# Fitting a minibinder to an amidase

An arginine projects from a helix of the target, N-acetylmuramoyl-L-alanine amidase from Caldalkalibacillus thermarum, and the first helix of a 90-residue minibinder lies against it. Nearby, a binder strand pairs with a target strand and runs on into a loop.

Target sequence: MPSIKQDLVPSSVKNVRPGYPMTPKWITIHETDNFNPGAGAKNHATWLKNGASGLSRGWHFTVDDTYIIQSIPTNESTWHAGDGPNGTGNRHSIGIEICVNPDSDYEAAKVNAAWLVRKLMKDHNILLKG

Starting binder: MSSALDDLSEEEQLERLRALIEPILEVMDDLKREYGVPDAAAEIPKEELDGHLPRQADVYARTRDGERVRVRIRWDDDTGWVPEPAVVLR

Backbone model:
């Protein structure tokens, strides 16, 4: 059974973790599109913590065959949807990135992504109890 | 009647979601290849998250001209997850 590993971006890294409050309304799925060997969940989480090369970029979870890593709390917005500061996706969705590096078992990564989506659906119901 | 809403096991729920992830990723690849864009994203709406399995997901990409393209994937009780034809959004 997979578990979520928290590896949060420090709040001082504003270009990745701007700190705006958010109540999630949906889940957005991306692929990392990083096909380099070693470009798994830990690699991406470290890149975000180190400031994302100065880009305005960030997401909540990175998933590969081995890890599900949370980089940003689900009650904060991110830049993952690319639809601008007033865009519904950026302001209201949980962003998941699925890794595509050749040294990850892509079928296992998809299984972990499905598990995460289900857990986030359940966690949202728990937060509504509140 | 309301009890008819409940009864996929955890294993069945995970299998339906796994069966959704695959066409999402395939559609994302198709859109990137067709439009030559670096990124695509899929959205699962919140009303589908409130303790029920989703019945649709939308996959988006942006063309080089800046237009959005959407492929909607819908659950069909007979055939499973079915992608609809791509729509260019204005």

That arginine is the target's R118. Each step makes one or more replacements in the baseline, the best binder so far. Nothing here has been assayed: the structures and all effects on binding are a model's predictions.

## The helix tip and the loop

Binder E10 forms a salt bridge with target R118. What does E10T do to binding?

Predicted binding is essentially unchanged, and the baseline stays. Threonine still touches R118 and hydrogen-bonds to it, which may make up for the lost charge pair.

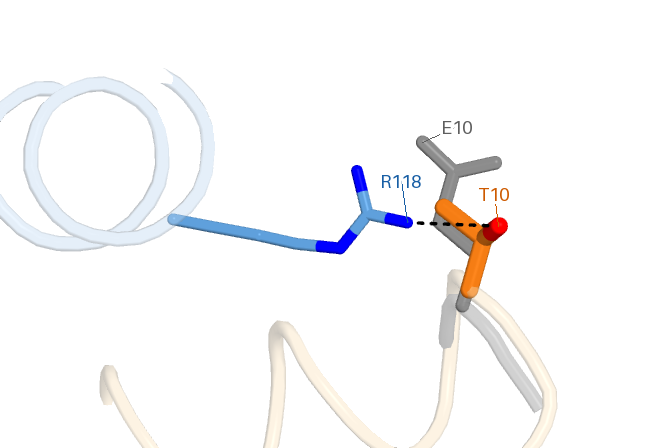
E10T beside target R118, with the old side chain gray, the new one orange and the target blue. Each close-up shows one of several predicted models, with close polar atoms joined by dashes; the text counts only contacts that most of the models share.

Binder E47 has no lasting partner, and L49 only grazes target N125. Does combining E10T with E47D and L49V strengthen the binder's hold?

Yes, predicted binding strengthens, and all three enter the baseline. V49 rests against target L127, D47 brushes target G130, and binder H52 reaches target K122, although binder K46 loses its backbone bond to target K25. Since E10T alone is neutral, the loop replacements probably supply the gain.

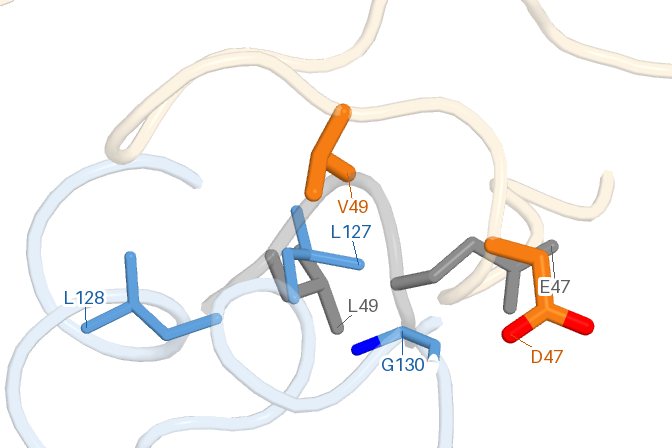
L49V and E47D near target L127, L128 and G130, with the old binder laid onto the new pose.

## Along the helix and the strand

Binder T10 hydrogen-bonds to target R118, L17 lies against target A114 and R118, and I44 against target M121 and L127. Would a variant with T10D, L17A and I44L bind better or worse than the baseline?

Worse, the model predicts. In a shifted pose, D10 forms a salt bridge with R118 and L44 meets target I27 and I29, but A17 keeps only A114. Lost nonpolar bulk at position 17 is one plausible cause.

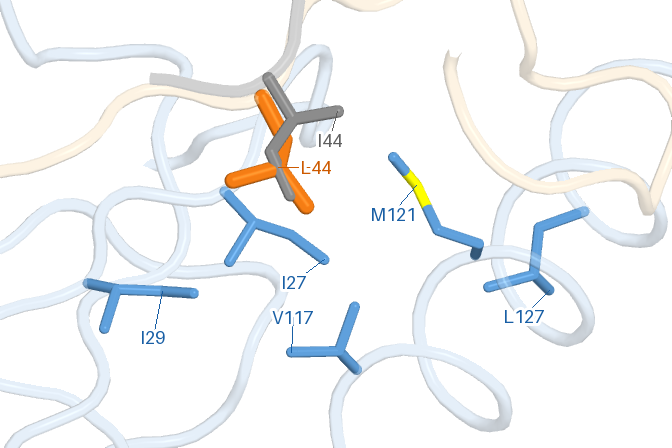
I44L among target I27, I29, V117, M121 and L127.

Binder K32 makes salt bridges with target E31 and D33, while V49 touches target L127. With K32R and V49G, does binding go up, go down or stay flat?

Predicted binding goes down. The pose moves, R32 pairs only with D33, and G49 holds on to nothing. Either loss could matter, and glycine may also loosen the loop.

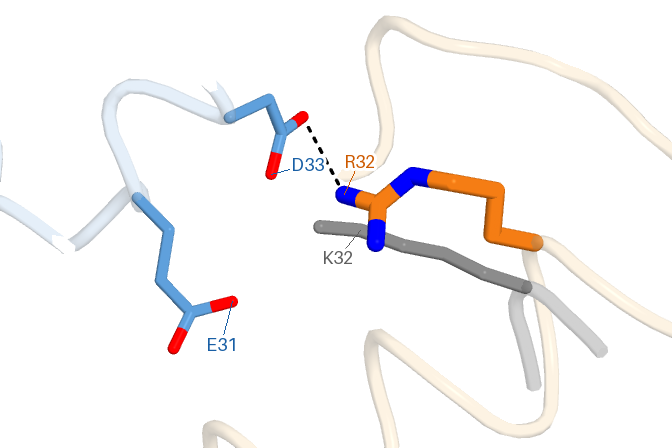
K32R beside target E31 and D33.

On the binder helix, Q13 hydrogen-bonds to target R118, L17 meets target A114 and R118, and I21 meets target K110 and A114. Do Q13V, L17W and I21L cost anything?

Yes, a great deal of predicted binding. W17 stretches to target M121 and L127, and L21 trades K110 for target A113. V13 still touches R118, but both it and binder T10 now lack a hydrogen bond there. Those missing bonds, or crowding by tryptophan, may outweigh the added reach.

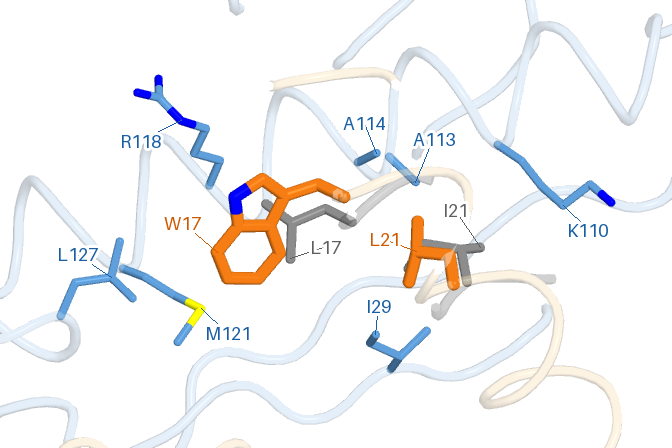
L17W and I21L near target K110, A113, A114, R118, M121 and L127.

Binder A42 pairs backbone to backbone with target I29, and I44 leans on target M121 and L127. What do A42Q and I44V do to binding?

They are predicted to impair it. Q42 contacts target T28 and still bonds to I29, but the backbone pairing is gone, and V44 scarcely reaches M121. As the pose shifts, binder L25 leaves target I98, Y106 and K110, suggesting that a disturbed strand also unsettles the helix.

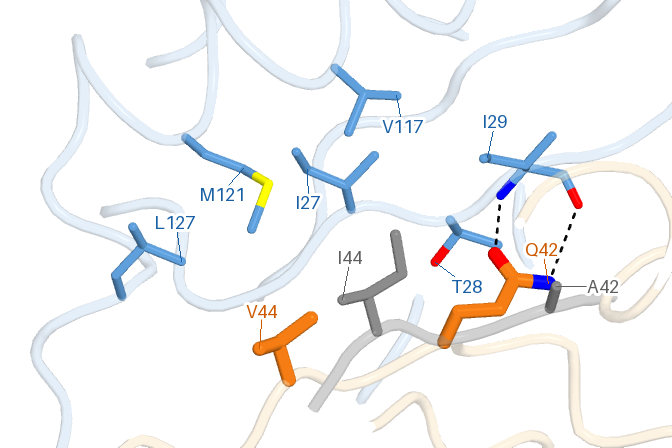
I44V and A42Q with target I27, T28, I29, M121 and L127.

Binder A41 skims target T28, I29 and H30, and K46 lightly touches target K25, I126 and G130. Do A41H and K46M tighten the hold?

Yes, modelled binding is stronger, and both join the baseline. The pose adjusts, and H41 settles on T28 and H30. M46 bonds to the backbone of K25 and nestles among target P24, W26, I27, I94, L120 and H124. This largely nonpolar pocket should suit a flexible, uncharged methionine better than lysine, though the step does not separate the two replacements.

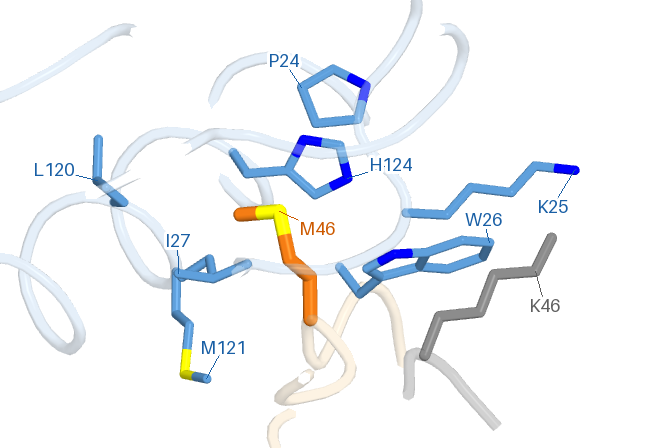
K46M among target P24, K25, W26, I27, L120 and H124, with the old binder laid onto the new pose.

Binder A42 retains its backbone pairing with target I29, while E48 just reaches target N125. Would A42V with E48A bind better or worse?

Far worse, by prediction. The backbone of A48 bonds to N125, while V42 presses on target T28 and I29 and bonds to T28 in place of the old pairing. Binder H41 loses target H30, and binder L25 loses target I98. As with glutamine, a larger residue at 42 may push the strands out of alignment.

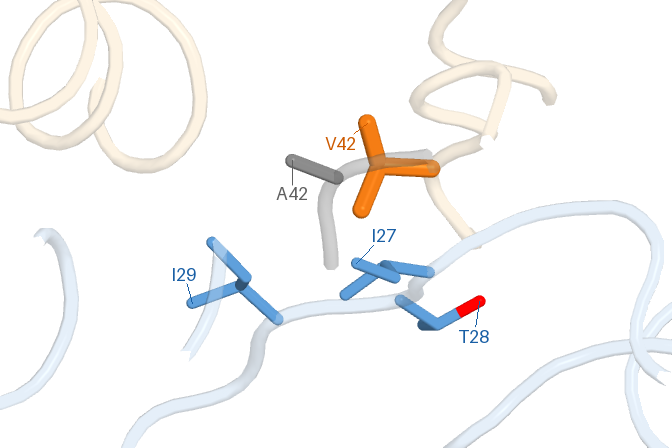
A42V against target I27, T28 and I29.

## The loops on either side of the strand

In this baseline, binder H52 has no stable contact with the target. Does H52F send binding up or down, or leave it flat?

Up, in the model, and F52 is carried forward. Its ring lies against target R118, M121, K122, N125 and I126. Nearby, binder M46 and V49 engage N125, and D47 hydrogen-bonds to target H124. This gain belongs to a single replacement. Phenylalanine probably covers the methionine and the nonpolar stems of the charged residues better than histidine, steadying the loop.

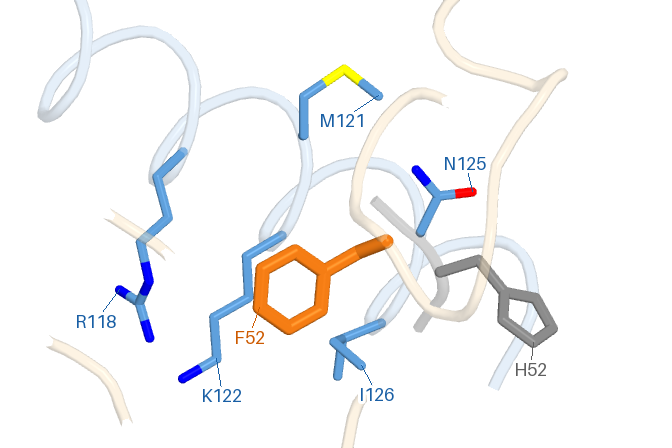
H52F with target R118, M121, K122, N125 and I126, the old binder laid onto the new pose.

Binder L17 touches target A114, V117 and R118, D29 sits near the similarly charged target E31, and M46 fills its pocket. Is there a price for L17H, D29N and M46Y?

Yes, predicted binding falls steeply. H17 keeps the same neighbours and N29 hydrogen-bonds to E31, but Y46 retains only target K25. The emptied pocket is a likely cause, though a polar histidine on a nonpolar patch may contribute.

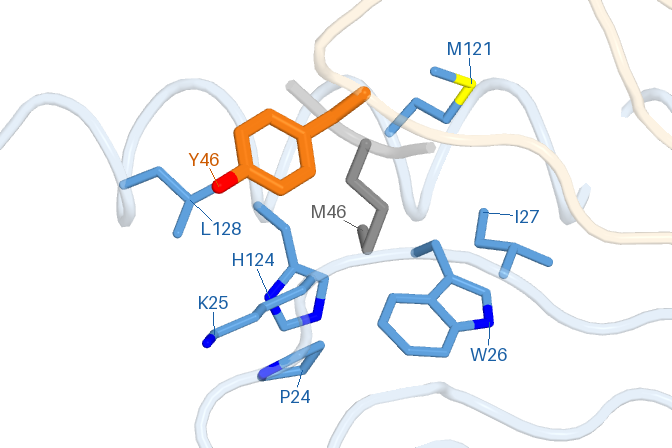
M46Y near target P24, K25, W26, I27, M121 and H124.

Binder T10 now only grazes target R118, M46 occupies the pocket, and F52 covers the patch around target M121. What do T10D, M46W and F52H do to binding?

They weaken it in the prediction. D10 gains a salt bridge to R118, and W46 keeps most of the pocket contacts. H52 hydrogen-bonds to target N125 but withdraws from target R118, M121 and I126. Undoing the earlier gain at 52 could explain the decline, so tryptophan's own effect remains uncertain.

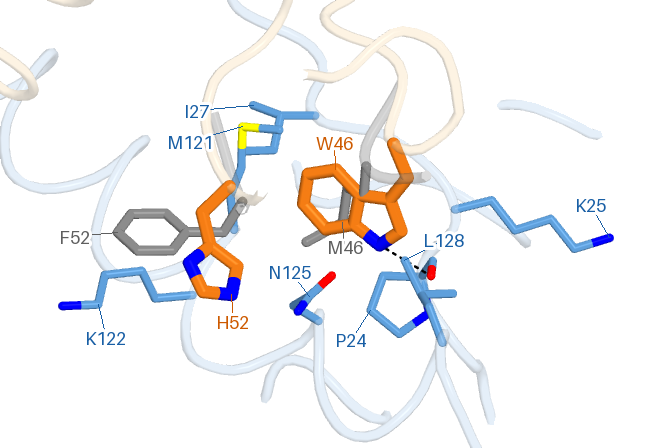
M46W and F52H with target P24, K25, I27, M121, K122 and N125.

Start again with binder M46 in the pocket and F52 on the target helix. Do M46D and F52W strengthen the grip?

No, computed binding is much weaker. D46 merely brushes target K25 and M121, while W52 keeps target R118, M121 and K122 but loses N125 and I126. Burying a carboxylate among nonpolar groups is costly, which probably keeps aspartate out of the pocket.

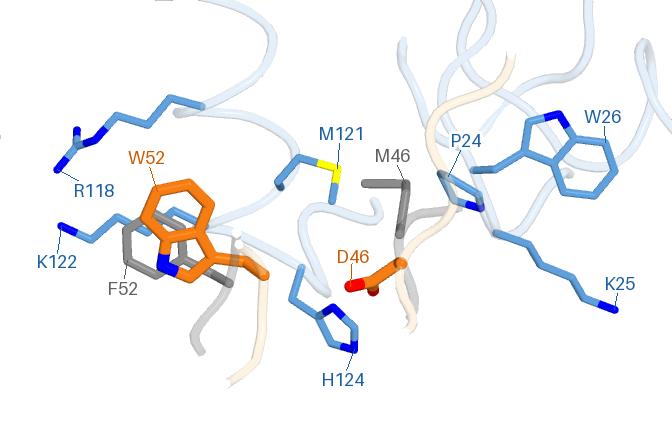
M46D and F52W near target K25, W26, R118, M121, K122 and H124.

Binder A40, just before the strand, makes glancing contact with target H30. Would A40P bind better or worse?

Neither: the prediction is about the same, and the baseline stands. Proline touches H30 just as lightly, so this peripheral position seems to tolerate a stiffer backbone.

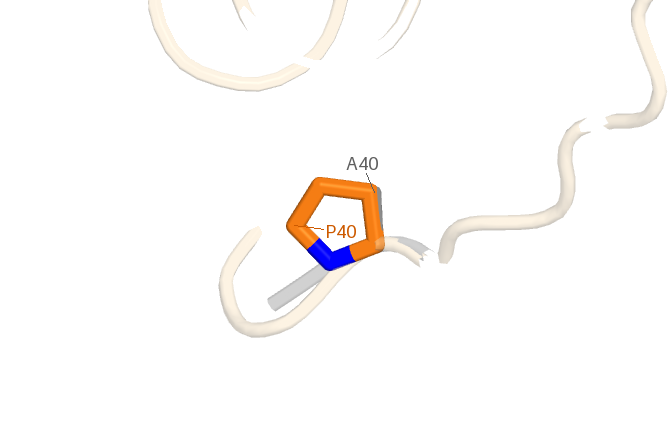
A40P, with no target residue close enough to be drawn.

Binder F52 spreads across the patch around target M121, which its neighbour L53 hardly reaches. With F52H and L53A, is binding up, down or flat?

Down, the model says. H52 keeps only target K122 and N125, A53 has no lasting contact, and the loop's hydrogen bonds to target H124 and N125 disappear. This again fits a preference for phenylalanine at 52, although L53A may share the blame.

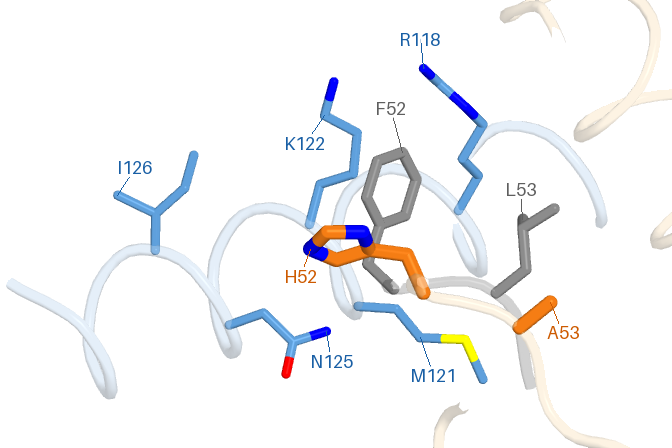
F52H and L53A beside target R118, M121, K122, N125 and I126.

## The helix face and the start of the strand

Binder L14 rests on target W115 and R118. Does L14V cost any binding?

No, predicted binding holds, and the baseline is unchanged. Valine keeps W115 and exchanges R118 for target A114, so a smaller nonpolar side chain appears sufficient.

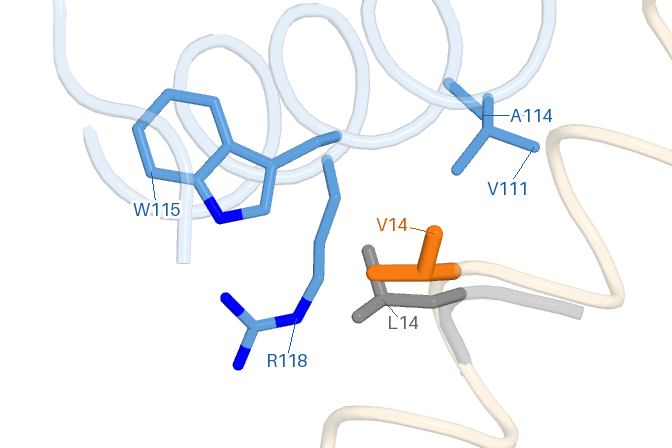
L14V near target V111, A114, W115 and R118.

Binder R18 touches target V111, and L25 lies against target E31, I98 and K110. What do R18K and L25V do to binding?

They leave it about level in the model, and neither is kept. K18 adds a salt bridge to target E107 and contact with K110, while V25 retains only E31. A gain and a loss may cancel, or both may be minor.

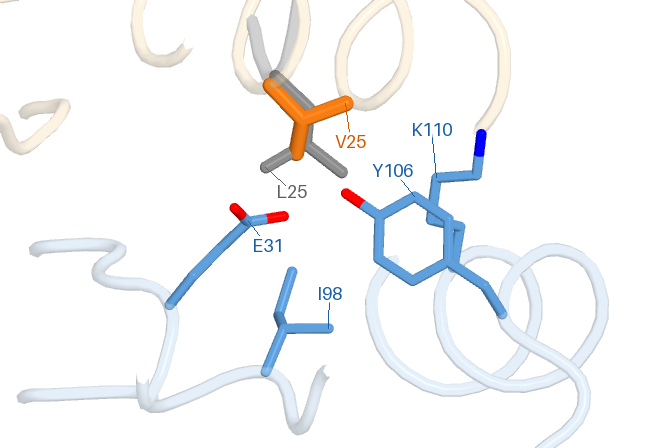
L25V with target E31, I98, Y106 and K110.

Binder L17 sits on target A114, V117 and R118, L25 on target E31, I98 and K110, and F52 on the patch around target M121. Do L17F, L25E and F52R firm up the hold?

No, binding is expected to weaken. F17 adds M121, and E25 forms a salt bridge with K110 but brings its negative charge close to E31. R52 finds no steady partner, perhaps repelled by target R118 and K122. Either charge mismatch could contribute.

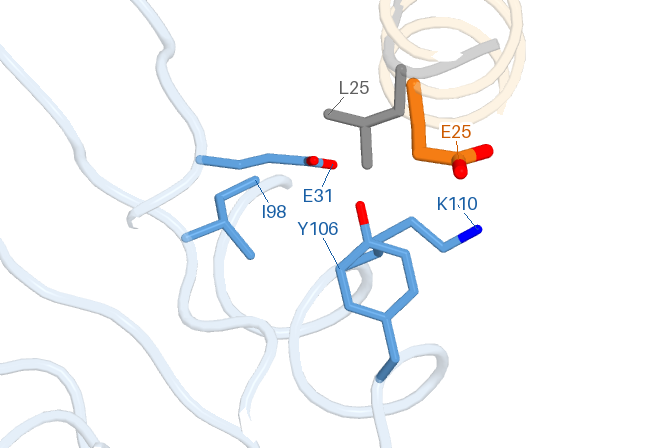
L25E among target E31, I98, Y106 and K110.

Binder H41 lies on target T28 and H30, and G51 grazes target N125. Would H41Y with G51N bind better or worse?

About the same, by prediction, so the baseline stays. Y41 keeps both partners, suggesting that either ring serves. N51 makes no lasting contact, and binder V49 slips from N125 without evident cost.

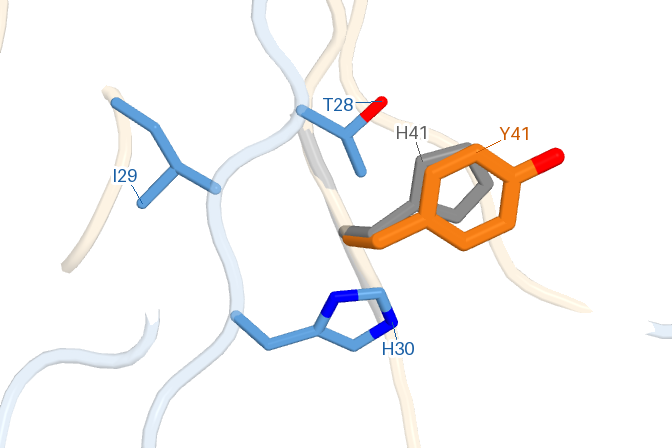
H41Y beside target T28, I29 and H30.

## The whole interface

The best design carries E10T, A41H, K46M, E47D, L49V and H52F. It is predicted to bind far better than the starting binder, and its interface is modelled with confidence.

Final binder: MSSALDDLSTEEQLERLRALIEPILEVMDDLKREYGVPDAHAEIPMDEVDGFLPRQADVYARTRDGERVRVRIRWDDDTGWVPEPAVVLR

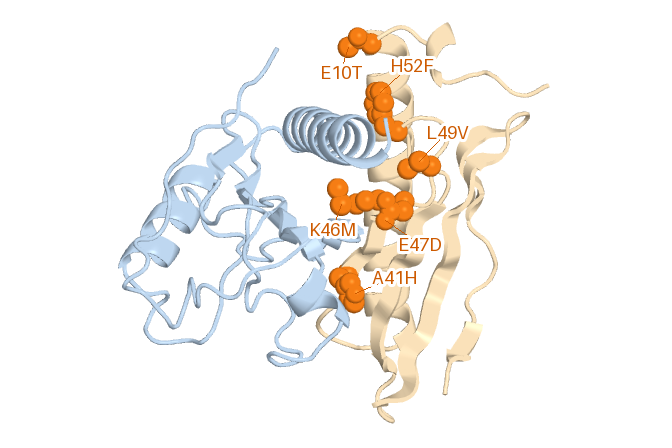
The final complex, with the target pale blue, the binder pale orange and the side chains that differ from the start as orange spheres.

The predictions favor two nonpolar anchors in the binder loop. Phenylalanine at 52 covers the target helix around M121 and is the only gain shown in isolation. Methionine at 46 fills the pocket lined by target W26, I27, I94 and L120. Tyrosine and aspartate fail to fill it, while tryptophan enters without demonstrated benefit.

On the binder strand, they favor a small alanine at 42, preserving the backbone pairing with target I29, alongside isoleucine at 44 and histidine or tyrosine at 41. On the binder helix, they favor medium-sized aliphatic residues at 14, 17, 21 and 25, flanked by Q13 bonding to target R118 and K32 pairing with target D33. Much of this rests on combined replacements. Binder positions 10, 14 and 40 each tolerate the replacement tried alone there.

The predictions argue against charge at either anchor, histidine at 52, extra bulk at 42 and large changes of size or polarity at 17. A new salt bridge or hydrogen bond is unlikely to repay the loss of an anchor or of the strand pairing.